# Designing an antibody against a HicB-like antitoxin

The target is a Hyphomicrobiales protein containing a HicB-like antitoxin domain, and the sequence shown may be only part of it. The site spans strands that mix acidic and hydrophobic residues, a helical surface and a loop toward the C-terminus.

Target sequence: MEYTYQAKLESDPDGGFIVTFPDVPEAITAGENRAEALENAVEALGLALRSYPMRGLPLPMPQQYKDLVEVTVDAWNALKLAVVEAFNEANITKTELAHRLGKKETEARRILDPNYPTKLQTLEQALSVLGKQVVITIKDAA

Starting antibody Fv: VH: QITLKESGPTLVKPTQTLTLTCTVSGFRVRFNDIHWIRQPPGKALEWLGVIQFLDIKRYNAAFMSRLTITKDNSKNQVVLTMNNMDPVDTATYYCARSKQTKGAFDYWGQGTLVTVSS VL: DIQMTQSPSSLSASVGDRVTITCKASQDIGFFLAWYQQKPGKAPKLLIYDSFRRPTGVPDRFSGSGYGTDFTFTISSLQPEDIATYFCQQNLSPPYTFGQGTKLEIK

Numbering is sequential along each chain and follows no antibody scheme. All structures and binding outcomes here are computed, not measured.

## The heavy loops and light CDR-L1

Does heavy F31->N/Q100->H affect how the antibody binds?

Prediction: It seems to: binding weakens greatly from the start. Heavy F31 rests against target D12, G16, I18, A30 and E32, while heavy Q100 hydrogen-bonds to target T29 and the A30 backbone. The variant cannot be placed reliably. Losing the broad ring may hurt, but either mutation could be responsible.

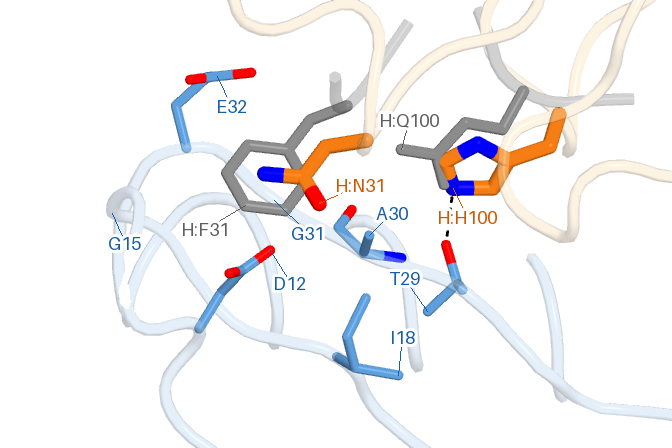
Heavy F31->N/Q100->H near target D12, I18, T29 and A30, with old side chains gray, new ones orange and target residues blue. In every panel, a dashed line is a polar contact in that particular model; the text counts only contacts that most of the models share.

Is heavy R28->N/light F31->I an upgrade or a downgrade?

Prediction: A downgrade. Heavy R28 forms salt bridges with target D12 and E32, and light F31 lies against target N115 and P117. The new contacts are uncertain, but neutral asparagine cannot form those bridges, one possible cause.

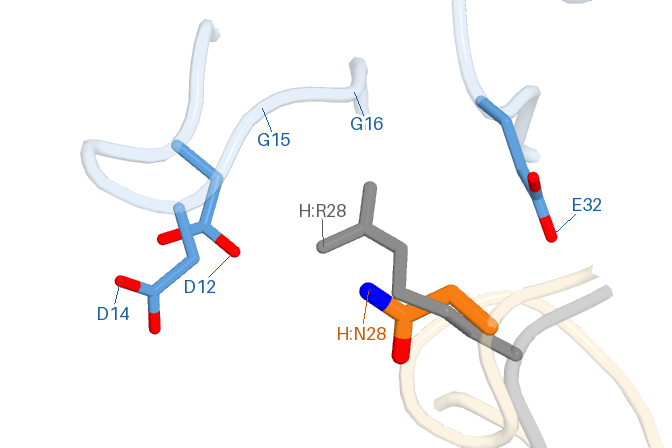
Heavy R28->N near target D12, D14 and E32.

How does heavy K102->Y change binding?

Prediction: It erodes binding. This CDR-H3 lysine pairs with E43 on a target helix. No dependable pose emerges for tyrosine, which probably suffers from lacking the complementary charge.

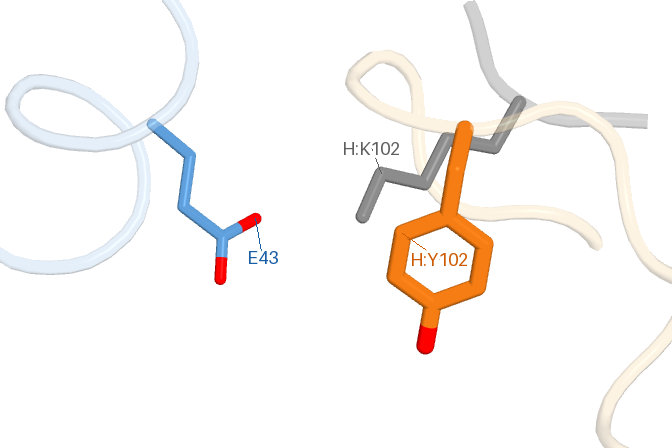
Heavy K102->Y beside target E43.

Does heavy R28->Y/F53->W make a difference?

Prediction: It seems to: binding weakens sharply. Heavy R28 loses its charge, and heavy F53, which covers target I28, T29 and A30 from CDR-H2, grows bulkier. Lost attraction and crowding are both plausible, though the pose is too uncertain to tell.

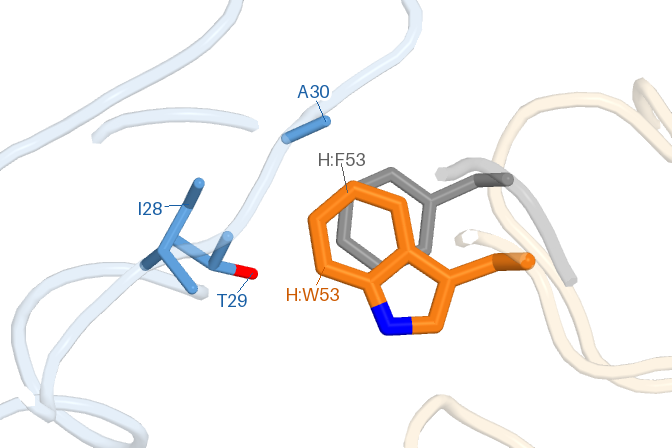
Heavy F53->W beside target I28, T29 and A30.

Is heavy F31->Y a step up or down?

Prediction: A step up, and it replaces the start as the current lead. The CDR-H1 ring keeps its packing and adds a hydrogen bond to target D12, while heavy F53 reaches target I18. These gains apparently outweigh losses that include heavy R28's salt bridge to target E32 and heavy Q100's hydrogen bond to target T29.

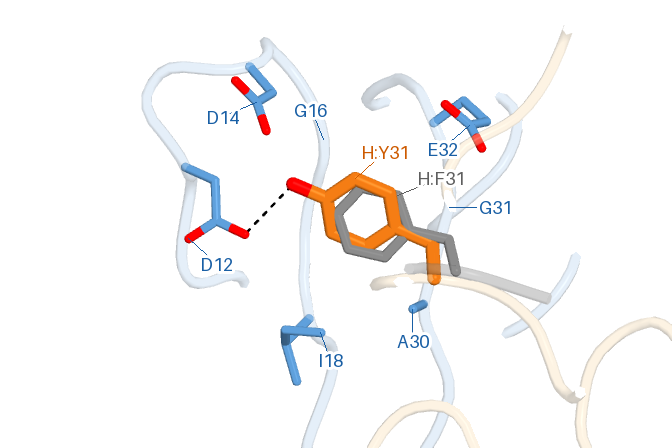
Heavy F31->Y among target D12, G16, I18, A30 and E32.

What does heavy R30->K/heavy K102->R/light F31->M do to binding?

Prediction: It leaves binding about as is, so the current lead stays. Heavy K30 preserves the salt bridge to target D12, and heavy R102 turns a now marginal contact with target E43 into a salt bridge. However, light M31 leaves target P117, and heavy Y31 loses packing against target D12 and E32. Gains and losses may cancel.

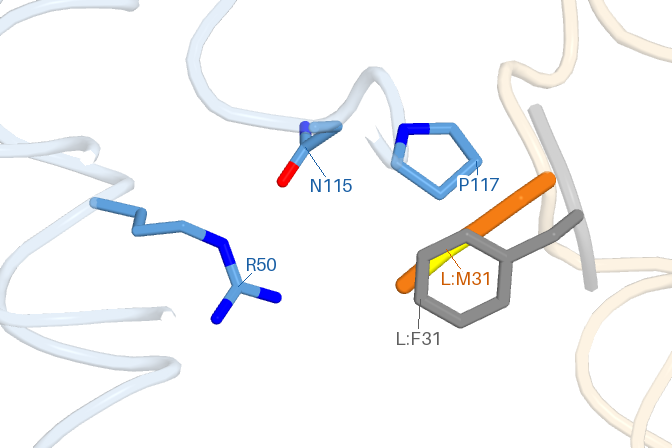
Light F31->M near target R50, N115 and P117.

## The heavy loops and the acidic surface

Does heavy R30->H affect binding?

Prediction: It seems to: binding falls steeply. The arginine pairs with target D12, and the variant finds no reliable placement. Histidine is shorter and mostly uncharged, so it probably cannot keep the bridge that arginine and lysine both make.

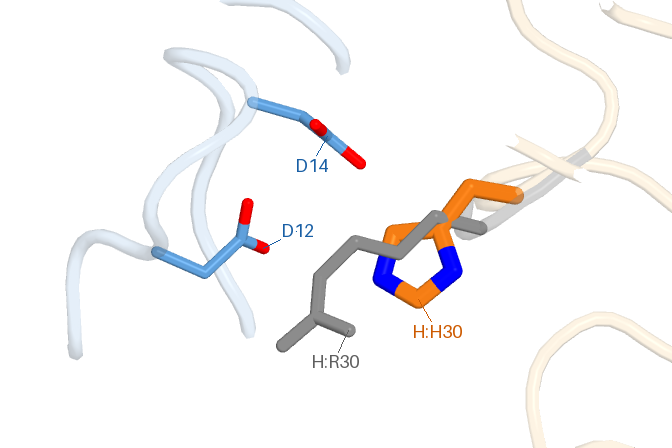
Heavy R30->H near target D12 and D14.

Is heavy K99->Y an upgrade or a downgrade?

Prediction: Neither; a sideways move that is not kept. The lysine's salt bridge to target E36 disappears and tyrosine finds no lasting partner, although heavy Y31 picks up target F17. This bridge appears dispensable.

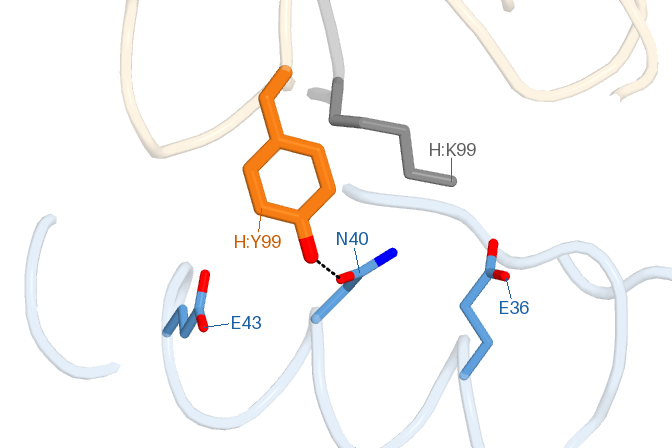
Heavy K99->Y near target E36, N40 and E43.

How does heavy F27->N/R28->K/F53->Q change binding?

Prediction: It erodes binding severely. In the current lead, heavy F27 only grazes target E32, heavy R28 engages target D14 and E32, and heavy F53 covers target I18, I28, T29 and A30. Polar glutamine may suit that largely hydrophobic patch poorly, but the pose is unresolved and no mutation can be singled out.

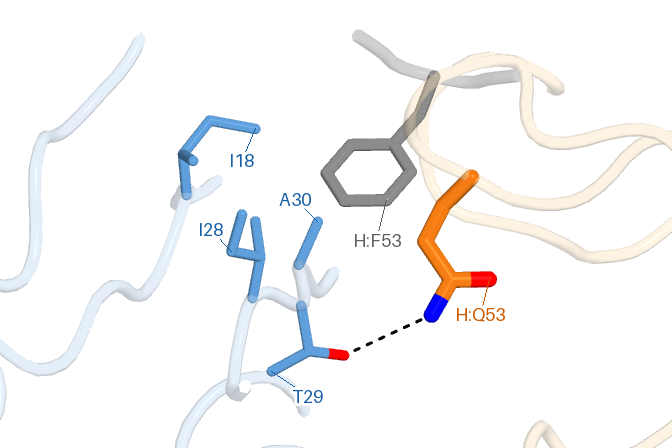
Heavy F53->Q beside target I18, I28, T29 and A30.

Does heavy K102->R/G103->L alter binding?

Prediction: It seems to: binding improves, and both mutations join the current lead. Where lysine just brushes target E43, arginine lies against it and forms a salt bridge, plausibly helped by its longer reach. Heavy 103 has no stable target contact before or after, though leucine might shape the loop. Their contributions cannot be separated.

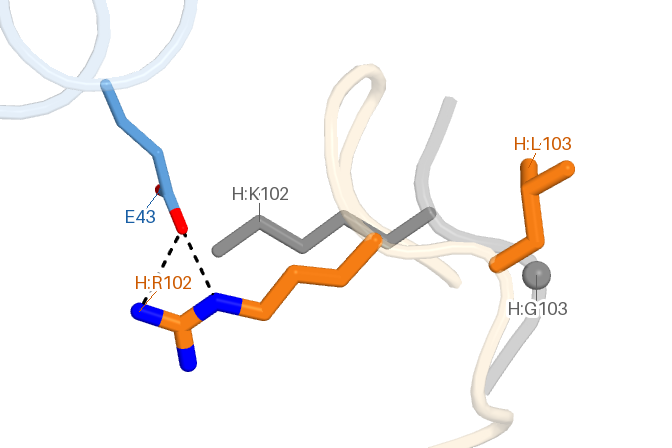
Heavy K102->R/G103->L beside target E43.

## The light loops and heavy CDR-H1

Is light G30->L/F31->I/F52->V an upgrade or a downgrade?

Prediction: An upgrade, and all three carry forward. Light L30 gains a glancing touch on target M54 and N115, light 31 shifts from target N115 to P117, and light 52 lets go of P117. Branched isoleucine may fit the proline ring well, but these contacts do not clearly explain the joint gain.

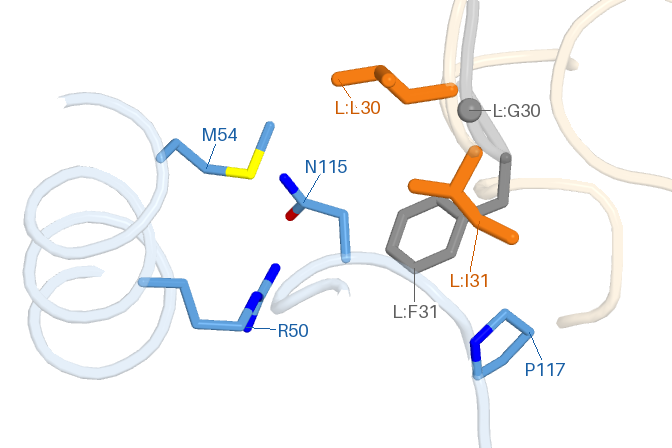
Light G30->L/F31->I near target R50, M54, N115 and P117.

What does heavy Y31->L do to binding?

Prediction: It erodes binding. Leucine keeps only the packing against target A30 and E32, giving up hydrogen bonds to target D12 and D14 and contact with G16, I18 and G31. Heavy F53 also loses target I18. Hydrophobicity alone seems a poor substitute for a broad ring with a hydroxyl.

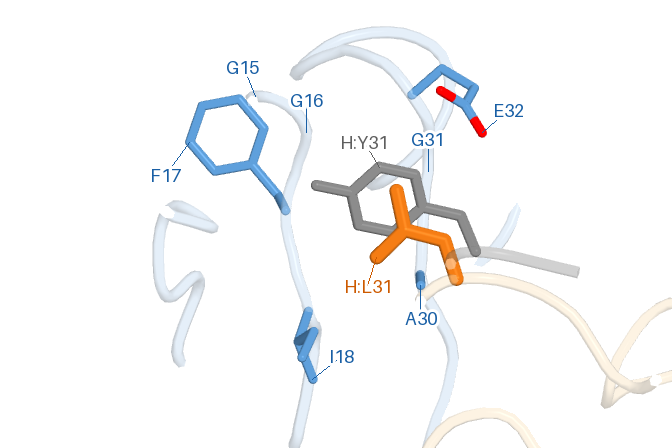
Heavy Y31->L among target G16, I18, A30 and E32.

Does light I31->M affect binding?

Prediction: It doesn't appear to, and isoleucine stays. Contact moves from target P117 to N115, suggesting that this loop accepts either hydrophobic side chain about equally.

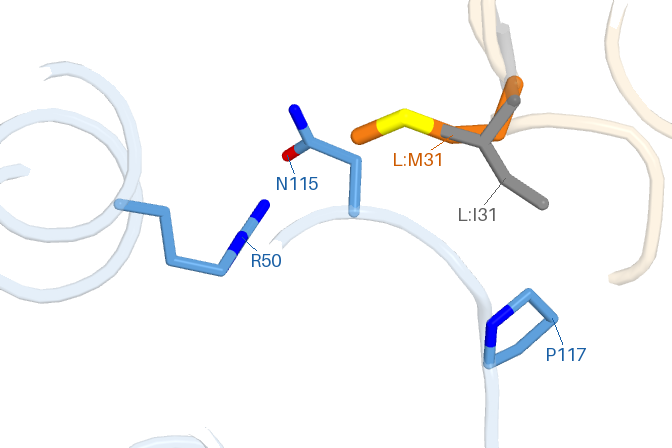
Light I31->M near target R50, N115 and P117.

Is light L92->Y a step up or down?

Prediction: Neither, so the current lead stands. Neither residue at this CDR-L3 position makes sustained contact with the target, which probably leaves the added ring nothing to contribute.

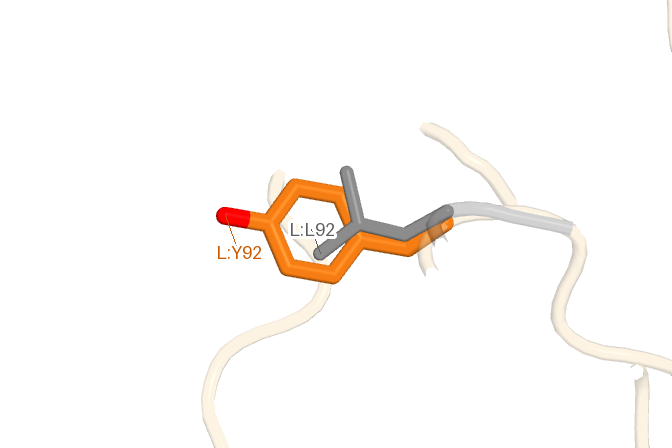
Light L92->Y, with no target residue close enough to draw.

How does light P55->H change binding?

Prediction: It leaves binding much as is, and is not kept. This CDR-L2 position holds no stable target contact either way. Heavy Q100 and R102 gain packing against target T29 and E43 respectively, without evident benefit.

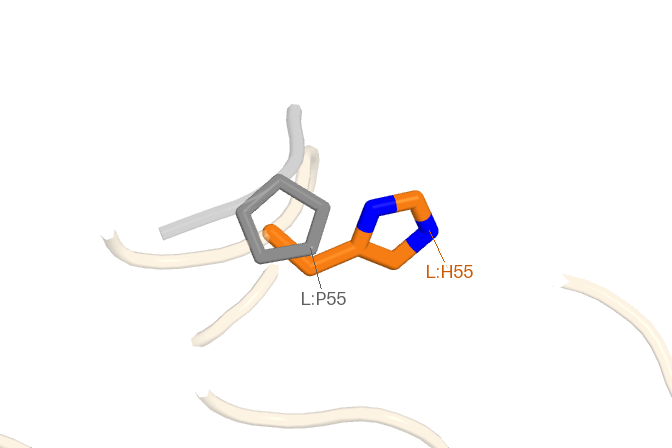
Light P55->H, with no target residue near enough to show.

Does heavy Y31->R/K99->R matter for binding?

Prediction: It seems to: binding weakens greatly. Heavy R31 forms salt bridges with target D12, D14 and E32, and heavy 99 goes from skimming target N40 to pairing with E36. Yet the tyrosine's packing against target I18 disappears, and heavy R28 loses its hold on target E32. The added charge may compete with existing contacts while failing to replace the ring, though neither mutation is tested alone.

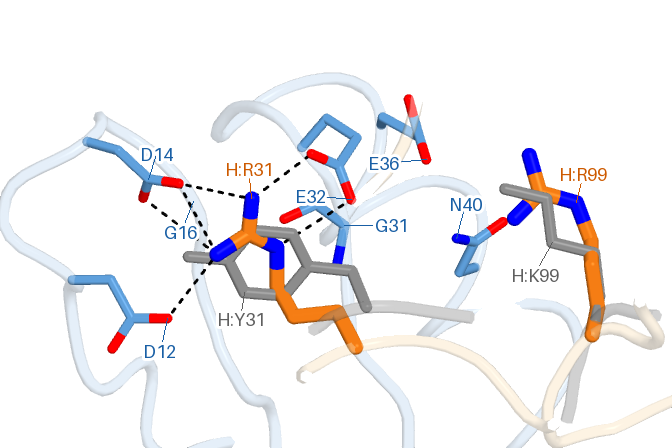
Heavy Y31->R/K99->R near target D12, D14, E32, E36 and N40.

## The whole interface

The best design combines heavy F31->Y/K102->R/G103->L with light G30->L/F31->I/F52->V. It is predicted to bind far better than the start, with moderate confidence in the modelled interface.

Final sequence: VH: QITLKESGPTLVKPTQTLTLTCTVSGFRVRYNDIHWIRQPPGKALEWLGVIQFLDIKRYNAAFMSRLTITKDNSKNQVVLTMNNMDPVDTATYYCARSKQTRLAFDYWGQGTLVTVSS VL: DIQMTQSPSSLSASVGDRVTITCKASQDILIFLAWYQQKPGKAPKLLIYDSVRRPTGVPDRFSGSGYGTDFTFTISSLQPEDIATYFCQQNLSPPYTFGQGTKLEIK

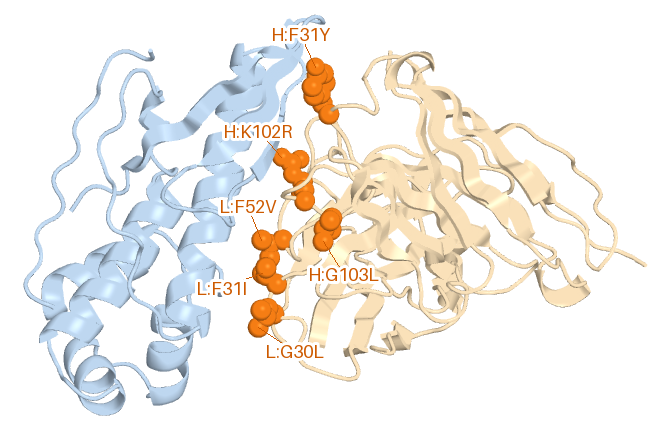
The final complex, with the target pale blue, the antibody pale orange and side chains that differ from the start as orange spheres.

What does this target want from a binder?

The predictions favor tyrosine at heavy 31, covering target G16, I18 and A30 while hydrogen-bonding to D12 and D14, with heavy F53 on the neighboring strand surface. Around these rings they favor long, positive side chains: heavy R28 for target D14, heavy R30 for target D12 and heavy R102 for target E43. Heavy N32, Q100 and T101 add hydrogen bonds to target E32, T29 and E43 respectively.

On the light chain, isoleucine or methionine at 31 suits the target loop around N115 and P117. Light F32 meets target L47, and light framework Y67 hydrogen-bonds to target D113 and lies along its loop, though no variant tests either.

The predictions argue against removing the positive charge at heavy 30 or 102, or the ring at heavy 31. Changing heavy R28 and F53 together also fares badly, and extra salt bridges are not expected to help when they displace existing packing.